Side-chain swaps in a nanobody against an HTH cro/C1-type domain

The target was an HTH cro/C1-type domain-containing protein from the Terrabacteria group.

Target sequence: MTNILQNEYRPDYVSAPGETLLETLNAMGMSQAELAKRMERPIKTINEIIQGKATITAETALQLERVLRIPASFWLKREQRYRESLAR

Starting nanobody, numbered sequentially along the chain: EVQLQASGGGLVQAGGSLRLSCAASGRTSSTFIMAWFRQAPGKEREFVTAIIVVAGYTSYTDSVKGRFTISRDNAKNTVYLEMNSLKPEDTAVYYCATLNSFDMFAASRPESYNYWGQGTQVTVSS

Predicted structure:
């Protein structure tokens, strides 16, 4: 497939979960500091997740679900796919 | 304030495919979830699928998993529902709706939604 799929088809790009988290916070008008406060986590941890320096653990995914109301399974699946893409 | 125009319905034989469109206009800056519901005659409106537009998270009712796909074109403020392997029980008026929150746990409840389109008829003959 060299025509439309190469030119218009997005390749197997896997966005980092931190990119999605930052976009979500911006759409909600919530600061990273406020997210950290609601999750009862250090702001450094939130910053590292957003920058892709820290993984999203099950505990973090459940805290994101509680605060943002986006299921933990979304965050964990996005993290898994991202880490797999890095291993190549 | 938000107007929703659903289109793409029609008559199709079992096993066939249709693609529905839902175009949003007006004040769409707070539209965080877009969803499709359907209502067969004499039945209550039921959840089909939803997408969190910024995050791309999707959820589907079990009876359509693997057959229906929701997607979004951000440039057109439009979501699509690609329906494959259609069955007579998929016959219904399909409605699109928008929700001003990110709460996917509320996304299956029609009463949570802020704005509704007029719907488009899908008829699947055996």
């Amino acid at each position: 497939m060299t025509n439309i799929l190469q030119n218009e088809y997005r390749p197997d790009y896997v966005s980092a979960p931190g990119e999605t988290l930052l976009e979500t916070l911006n759409a909600m008008g919530m600061s990273q500091a406020e997210l950290a406060k609601r999750m009862e986590r250090p702001i450094k941890t939130i910053n590292e997740i957003i920058q892709g320096k820290a993984t999203i653990t099950a505990e973090t995914a459940l805290q994101l679900e509680r605060v943002l109301r986006i299921p933990a399974s979304f965050w964990l699946k996005r993290e898994q796919r991202y880490r797999e893409s890095l291993a190549r | 304030e938000v107007q929703l125009q659903a289109s793409g319905g029609g008559l199709v034989q079992a096993g066939g495919s249709l693609r529905l469109s839902c175009a949003a206009s007006g004040r769409t800056s707070s539209t965080f979830i877009m969803a499709w519901f359907r209502q067969a005659p004499g039945k209550e409106r039921e959840f089909v699928t939803a997408i969190i537009v910024v995050a791309g998270y999707t959820s589907y009712t079990d009876s359509v998993k693997g057959r229906f796909t929701i997607s979004r074109d951000n440039a057109k403020n439009t979501v699509y529902l690609e329906m494959n392997s259609l069955k007579p029980e998929d016959t219904a008026v399909y409605y699109c709706a928008t929700l001003n929150s990110f709460d996917m746990f509320a996304a299956s409840r029609p009463e949570s939604y802020n704005y509704w389109g007029q719907g488009t008829q899908v008829t699947v003959s055996s």

All structures and binding outcomes here were computed, and none was measured in a laboratory.

Carrying A55I, the binder was predicted to attach to the target more firmly. In CDR2, A55 had rested against the target's F74 and made a backbone hydrogen bond to its R78. Isoleucine kept both and also reached the target's T20 and I70, suggesting that the branched side chain filled a largely nonpolar space that alanine had left open. This variant became the running best.

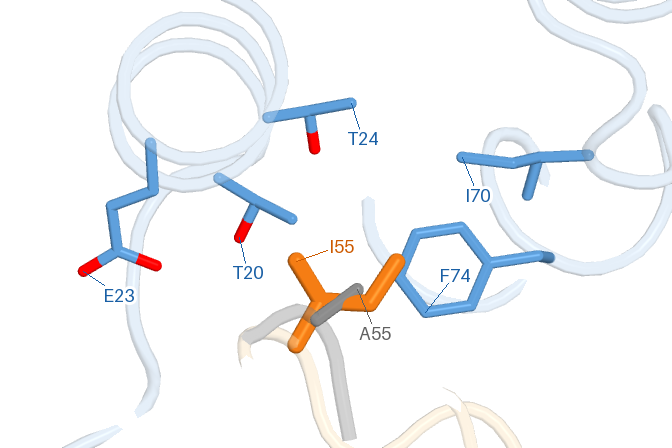
A55I beside target residues T20, I70 and F74, with the old side chain in gray, the new one in orange and the target's residues in blue. In every panel, a dashed line is a polar contact in that particular model; a bond that most other predictions lack is treated as absent in the text.

With F105L, predicted binding weakened relative to the running best. In CDR3, leucine touched the same target residues as phenylalanine had, E65, R69 and P71. Elsewhere, the binder's V54 gained a contact with the target's A27, while its I55 lost the one with the target's I70. A small shift in seating may have been responsible, though the contacts at 105 itself offered no explanation. The swap was not kept.

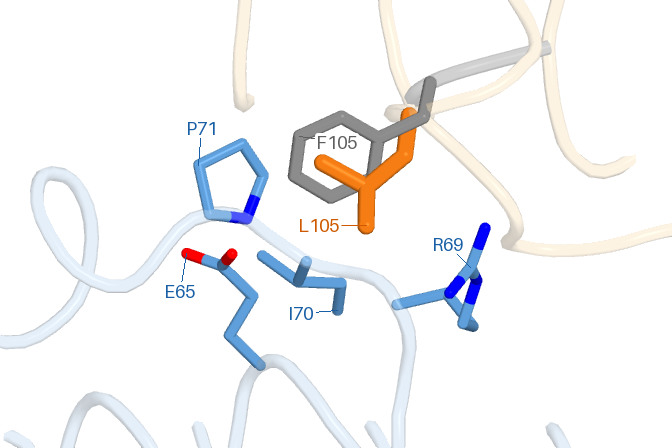
F105L with target residues E65, R69, I70 and P71.

For D103Y/F105W, the model expected binding to fall steeply, and it could no longer place the binder with confidence. D103 in CDR3 had formed a salt bridge with the target's R69, which uncharged tyrosine could not replace, and tryptophan added bulk at 105. Either swap could have been responsible, and both were discarded.

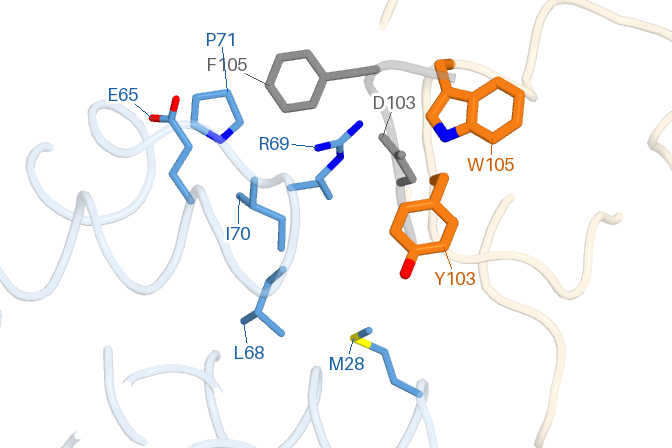
D103Y/F105W with target residues E65, L68, R69 and P71.

According to the prediction, F32L/Y57R/F105W made the binder far worse at holding the target. F32 in CDR1 had lain against the target's A27, and Y57 in CDR2 against its P71 and F74. Arginine brought a charge to that nonpolar pair, and tryptophan again enlarged position 105. With no reliable pose and three simultaneous swaps, the cause remained open, and the running best stood.

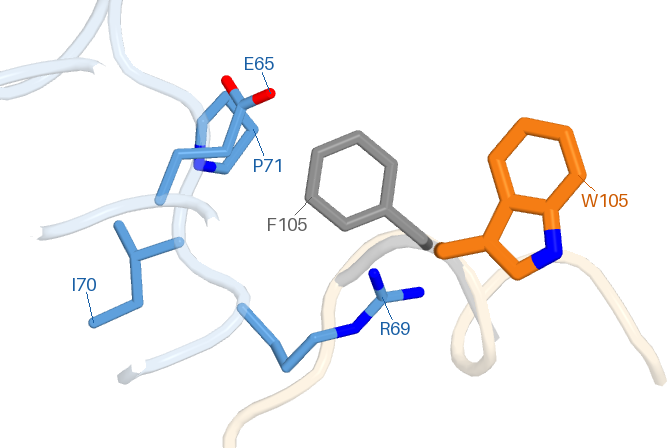
F105W laid onto the earlier design's pose, near target residues E65, R69 and P71.

The computation for F102Y/F105S gave much weaker binding and no dependable arrangement of the complex. F102 in CDR3 had covered the target's T24, A27 and M28, a mostly nonpolar helical surface that might accommodate an added hydroxyl poorly. Serine, meanwhile, removed most of the side chain that had met the target's E65, R69 and P71. The two effects could not be separated, and neither swap was retained.

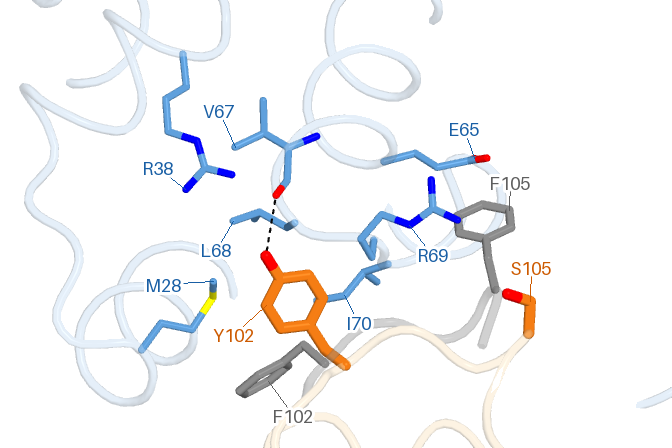
F102Y/F105S with target residues M28, E65, L68 and R69.

The model flagged F32H/T58A/F102M as a gain in affinity. Histidine preserved the contact with the target's A27, methionine preserved those with its T24, A27 and M28, and the binder's V54 also came against A27. Position 58 in CDR2 had no lasting target contact before or after. Flexible methionine may have fitted the helix better than a rigid ring, but no single swap could be credited. All three entered the running best.

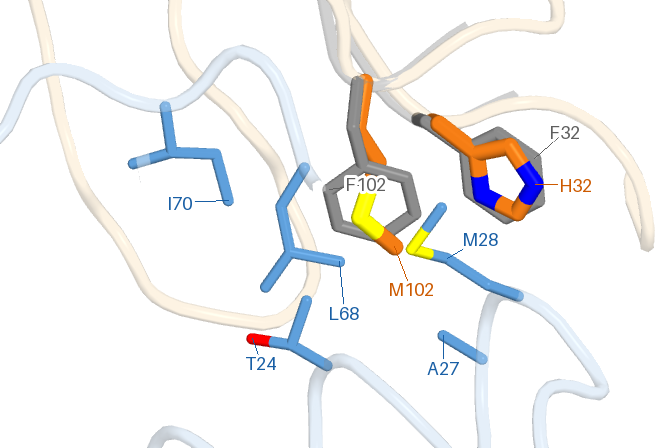
F32H and F102M with target residues T24, A27 and M28.

Carrying I52N/F105L, the binder was expected to grip the target more firmly. I52 in CDR2 had leaned on the target's I70, whereas asparagine made no consistent contact. L105 retained the target's E65, R69 and P71 and added a backbone-to-backbone hydrogen bond with R69. F105L alone had lowered predicted binding in an earlier design, so its effect apparently depended on I52N or on the intervening swaps, unless the gain came from I52N itself. Both were carried forward.

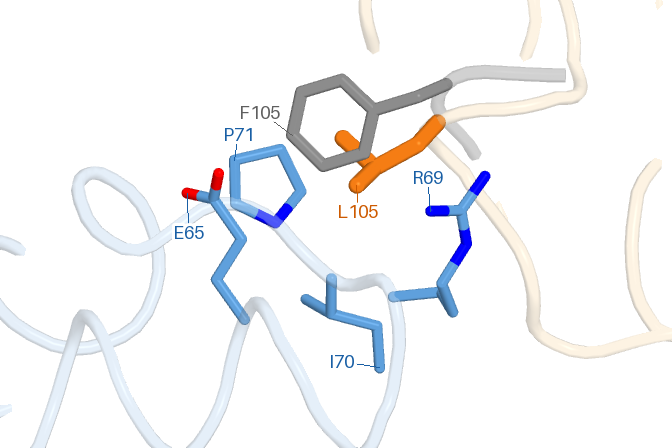
F105L in this variant, with target residues E65, R69, I70 and P71.

For D103A, the predicted result was binding greatly weakened relative to the running best. Aspartate had both lain against the target's R69 and paired with its positive charge, and with alanine the model found no convincing pose. Because this swap came alone and added no bulk, it pointed to the salt bridge as an anchor of the interface. D103 stayed.

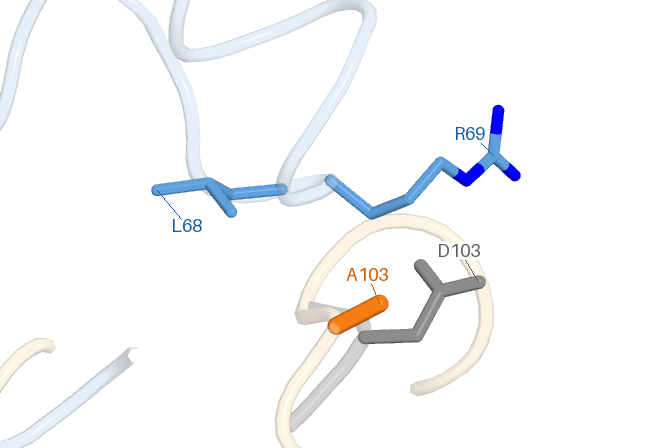
D103A laid onto the earlier design's pose, beside target residues L68 and R69.

For Y57F, the model expected binding to hold about level. Phenylalanine sat against the target's P71 and F74 just as tyrosine had. The ring therefore seemed to do the work, with little contribution from the hydroxyl. The running best kept its tyrosine.

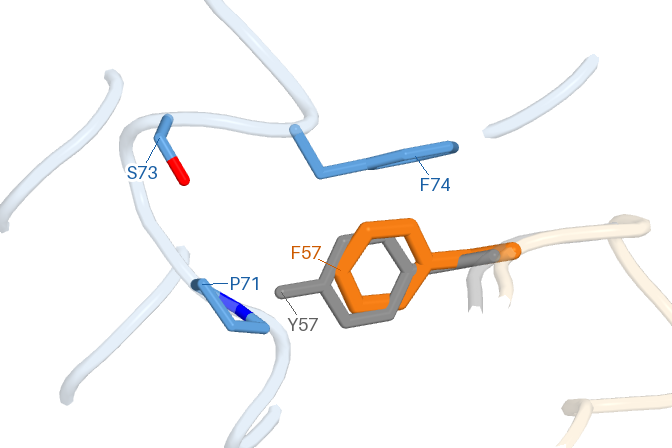
Y57F with target residues P71, S73 and F74.

According to the prediction, V54T/Y57W/D103I left the binder much less able to hold the target, and its placement became uncertain. V54 in CDR2 had only grazed the target's E23 and A27, while tryptophan put a larger ring where Y57 had met the target's P71 and F74. Isoleucine removed the charge facing the target's R69. That loss could have sufficed, so the discarded variant said little about the other two swaps.

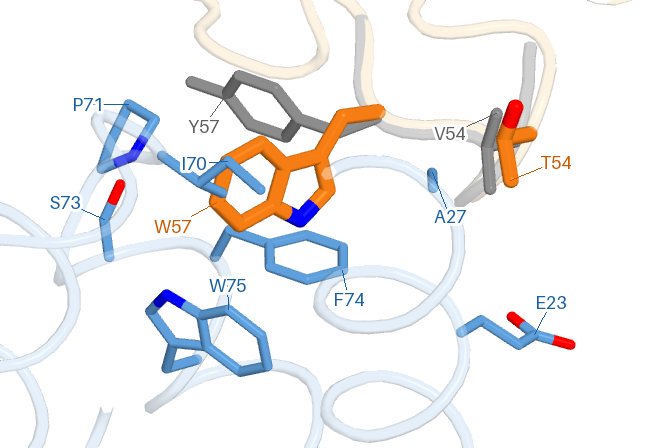
V54T and Y57W laid onto the earlier design's pose, with target residues E23, A27, P71 and F74.

Computed binding for Y57F/D103L/M104Q was far weaker, with no trustworthy pose. Y57F had been tolerated alone, which directed suspicion to CDR3. Leucine could not form the salt bridge with the target's R69. M104 had bonded to that same residue backbone to backbone, something glutamine could in principle also do, making the lost charge the likelier cause. The running best was unchanged.

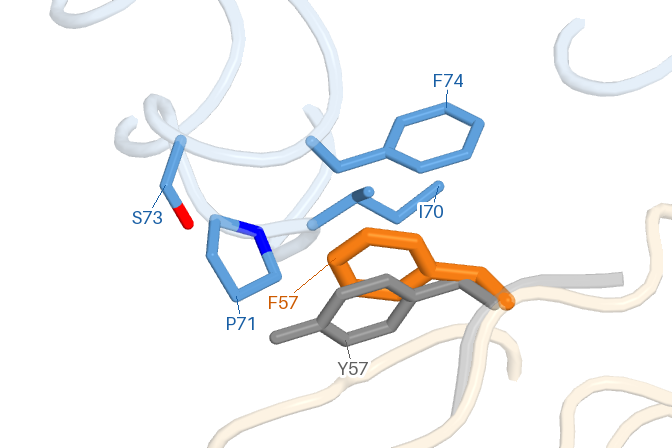
Y57F laid onto the earlier design's pose, with target residues P71, S73 and F74.

The prediction marked Y57D/D103R/M104L as a large loss of affinity and left the binder's position unresolved. Arginine at 103 would have set one positive charge against another at the target's R69, and aspartate at 57 replaced the ring on the target's P71 and F74 with a small acid. Either was a plausible cause, and any effect of leucine on the backbone bond at 104 was obscured. None was adopted.

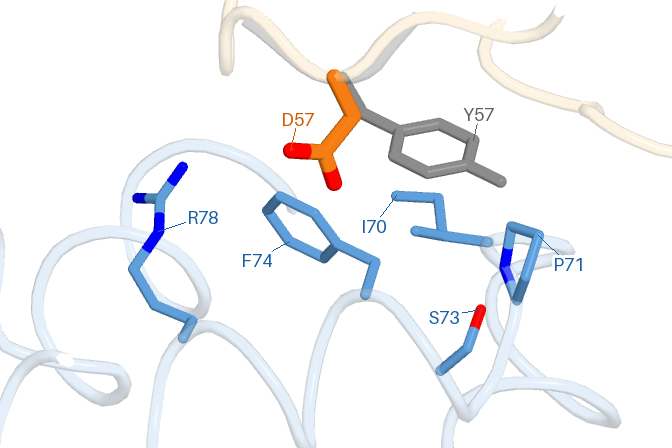
Y57D laid onto the earlier design's pose, with target residues P71, F74 and R78.

Carrying I55P/Y57H/L105Y, the binder was predicted to attach far less firmly, in no well-defined orientation. Proline would have constrained the backbone where I55 had bonded to the target's R78 and shortened the reach toward its T20 and I70. Histidine offered a more polar ring to the target's P71 and F74, and tyrosine was bulkier than the leucine beside its R69. The blame could not be apportioned, and the variant was set aside.

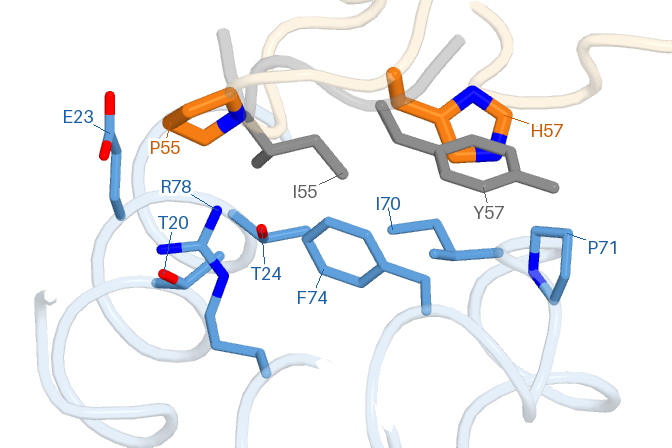
I55P and Y57H with target residues T20, I70, P71, F74 and R78.

With Y57V/L105R, modelled binding dropped far below that of the running best, and no credible pose emerged. Valine lacked the flat face that Y57 had presented to the target's P71 and F74. Arginine at 105 might have paired with the target's E65, but it also brought positive charge close to its R69. Although D103 was still present, it was evidently not enough by itself. Both swaps were dropped.

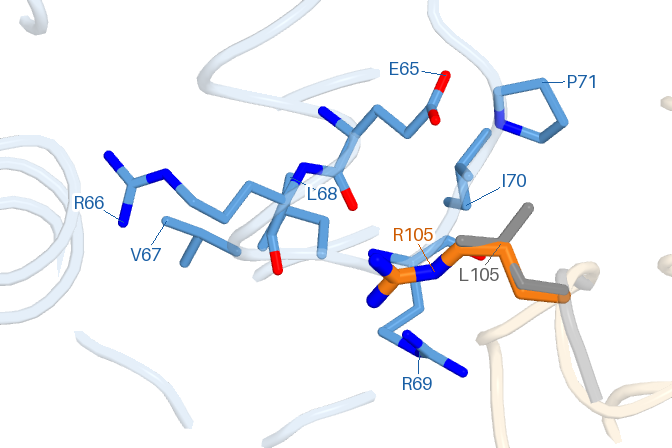
L105R laid onto the earlier design's pose, with target residues E65, R69 and P71.

For I55L/Y57F/D103S, the model expected a sharp fall in binding and could not settle on a complex. Leucine moved the branch point of the side chain that had met the target's T20, I70 and F74, while phenylalanine preserved the ring at 57. Serine was polar but had no charge to offer the target's R69. That probably accounted for much of the loss, leaving the effect of leucine unknown. The running best remained.

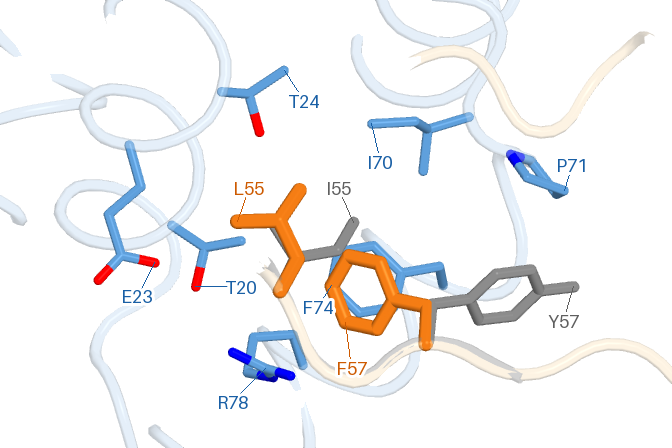
I55L and Y57F laid onto the earlier design's pose, with target residues T20, I70, P71 and F74.

According to the prediction, I55F made the binder far poorer at holding the target. Isoleucine had fitted among the target's T20, I70 and F74, but phenylalanine yielded no reliable pose. Since enlarging alanine to isoleucine had helped, the site appeared to have limited room, enough for a branched aliphatic group but not for an aromatic ring. I55 was retained.

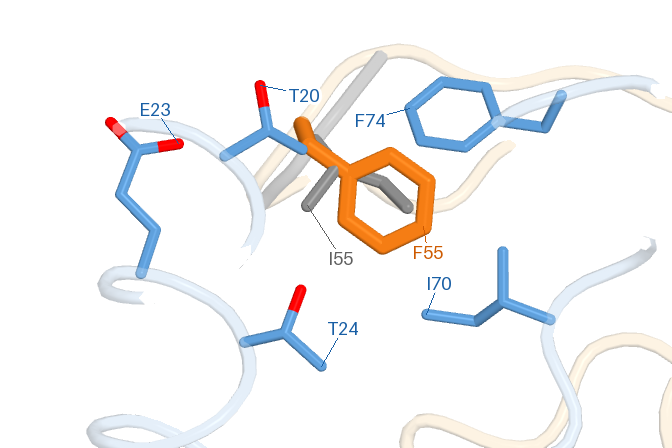
I55F laid onto the earlier design's pose, with target residues T20, I70 and F74.

The best design overall carried F32H/I52N/A55I/T58A/F102M/F105L. It was predicted to bind far better than the starting nanobody, with a confidently modelled interface.

Final sequence: EVQLQASGGGLVQAGGSLRLSCAASGRTSSTHIMAWFRQAPGKEREFVTAINVVIGYASYTDSVKGRFTISRDNAKNTVYLEMNSLKPEDTAVYYCATLNSMDMLAASRPESYNYWGQGTQVTVSS

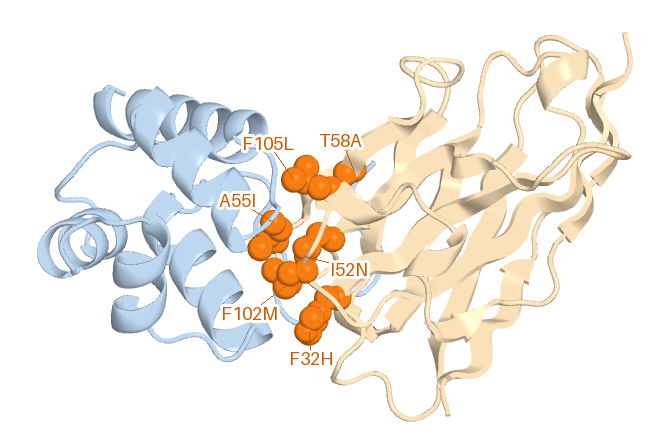
The whole final complex, with the target in pale blue, the binder in pale orange and the side chains that differ from the start as orange spheres.

The predictions favored a binder that engaged the target's R69 through both side chain and backbone. Aspartate at binder position 103 supplied the salt bridge, while M104 and L105 supplied backbone hydrogen bonds. Every variant lacking D103 was predicted to bind far worse, although only alanine was tested alone.

Around that anchor, the predictions favored nonpolar side chains of fitting size: isoleucine at 55 against the target's T20, I70 and F74, with its backbone bonded to R78, and tyrosine or phenylalanine at 57 against the target's P71 and F74. Methionine at 102 and histidine at 32 covered the target's helix around A27, and leucine at 105 met its E65, R69 and P71, though these three were favored only in combination with other swaps. The clearest things to avoid were loss of the negative charge at 103 and phenylalanine at 55. Charged residues at 57, and tryptophan, tyrosine, serine or arginine at 105, appeared only in variants with several swaps and much weaker predicted binding, so the case against each was less certain.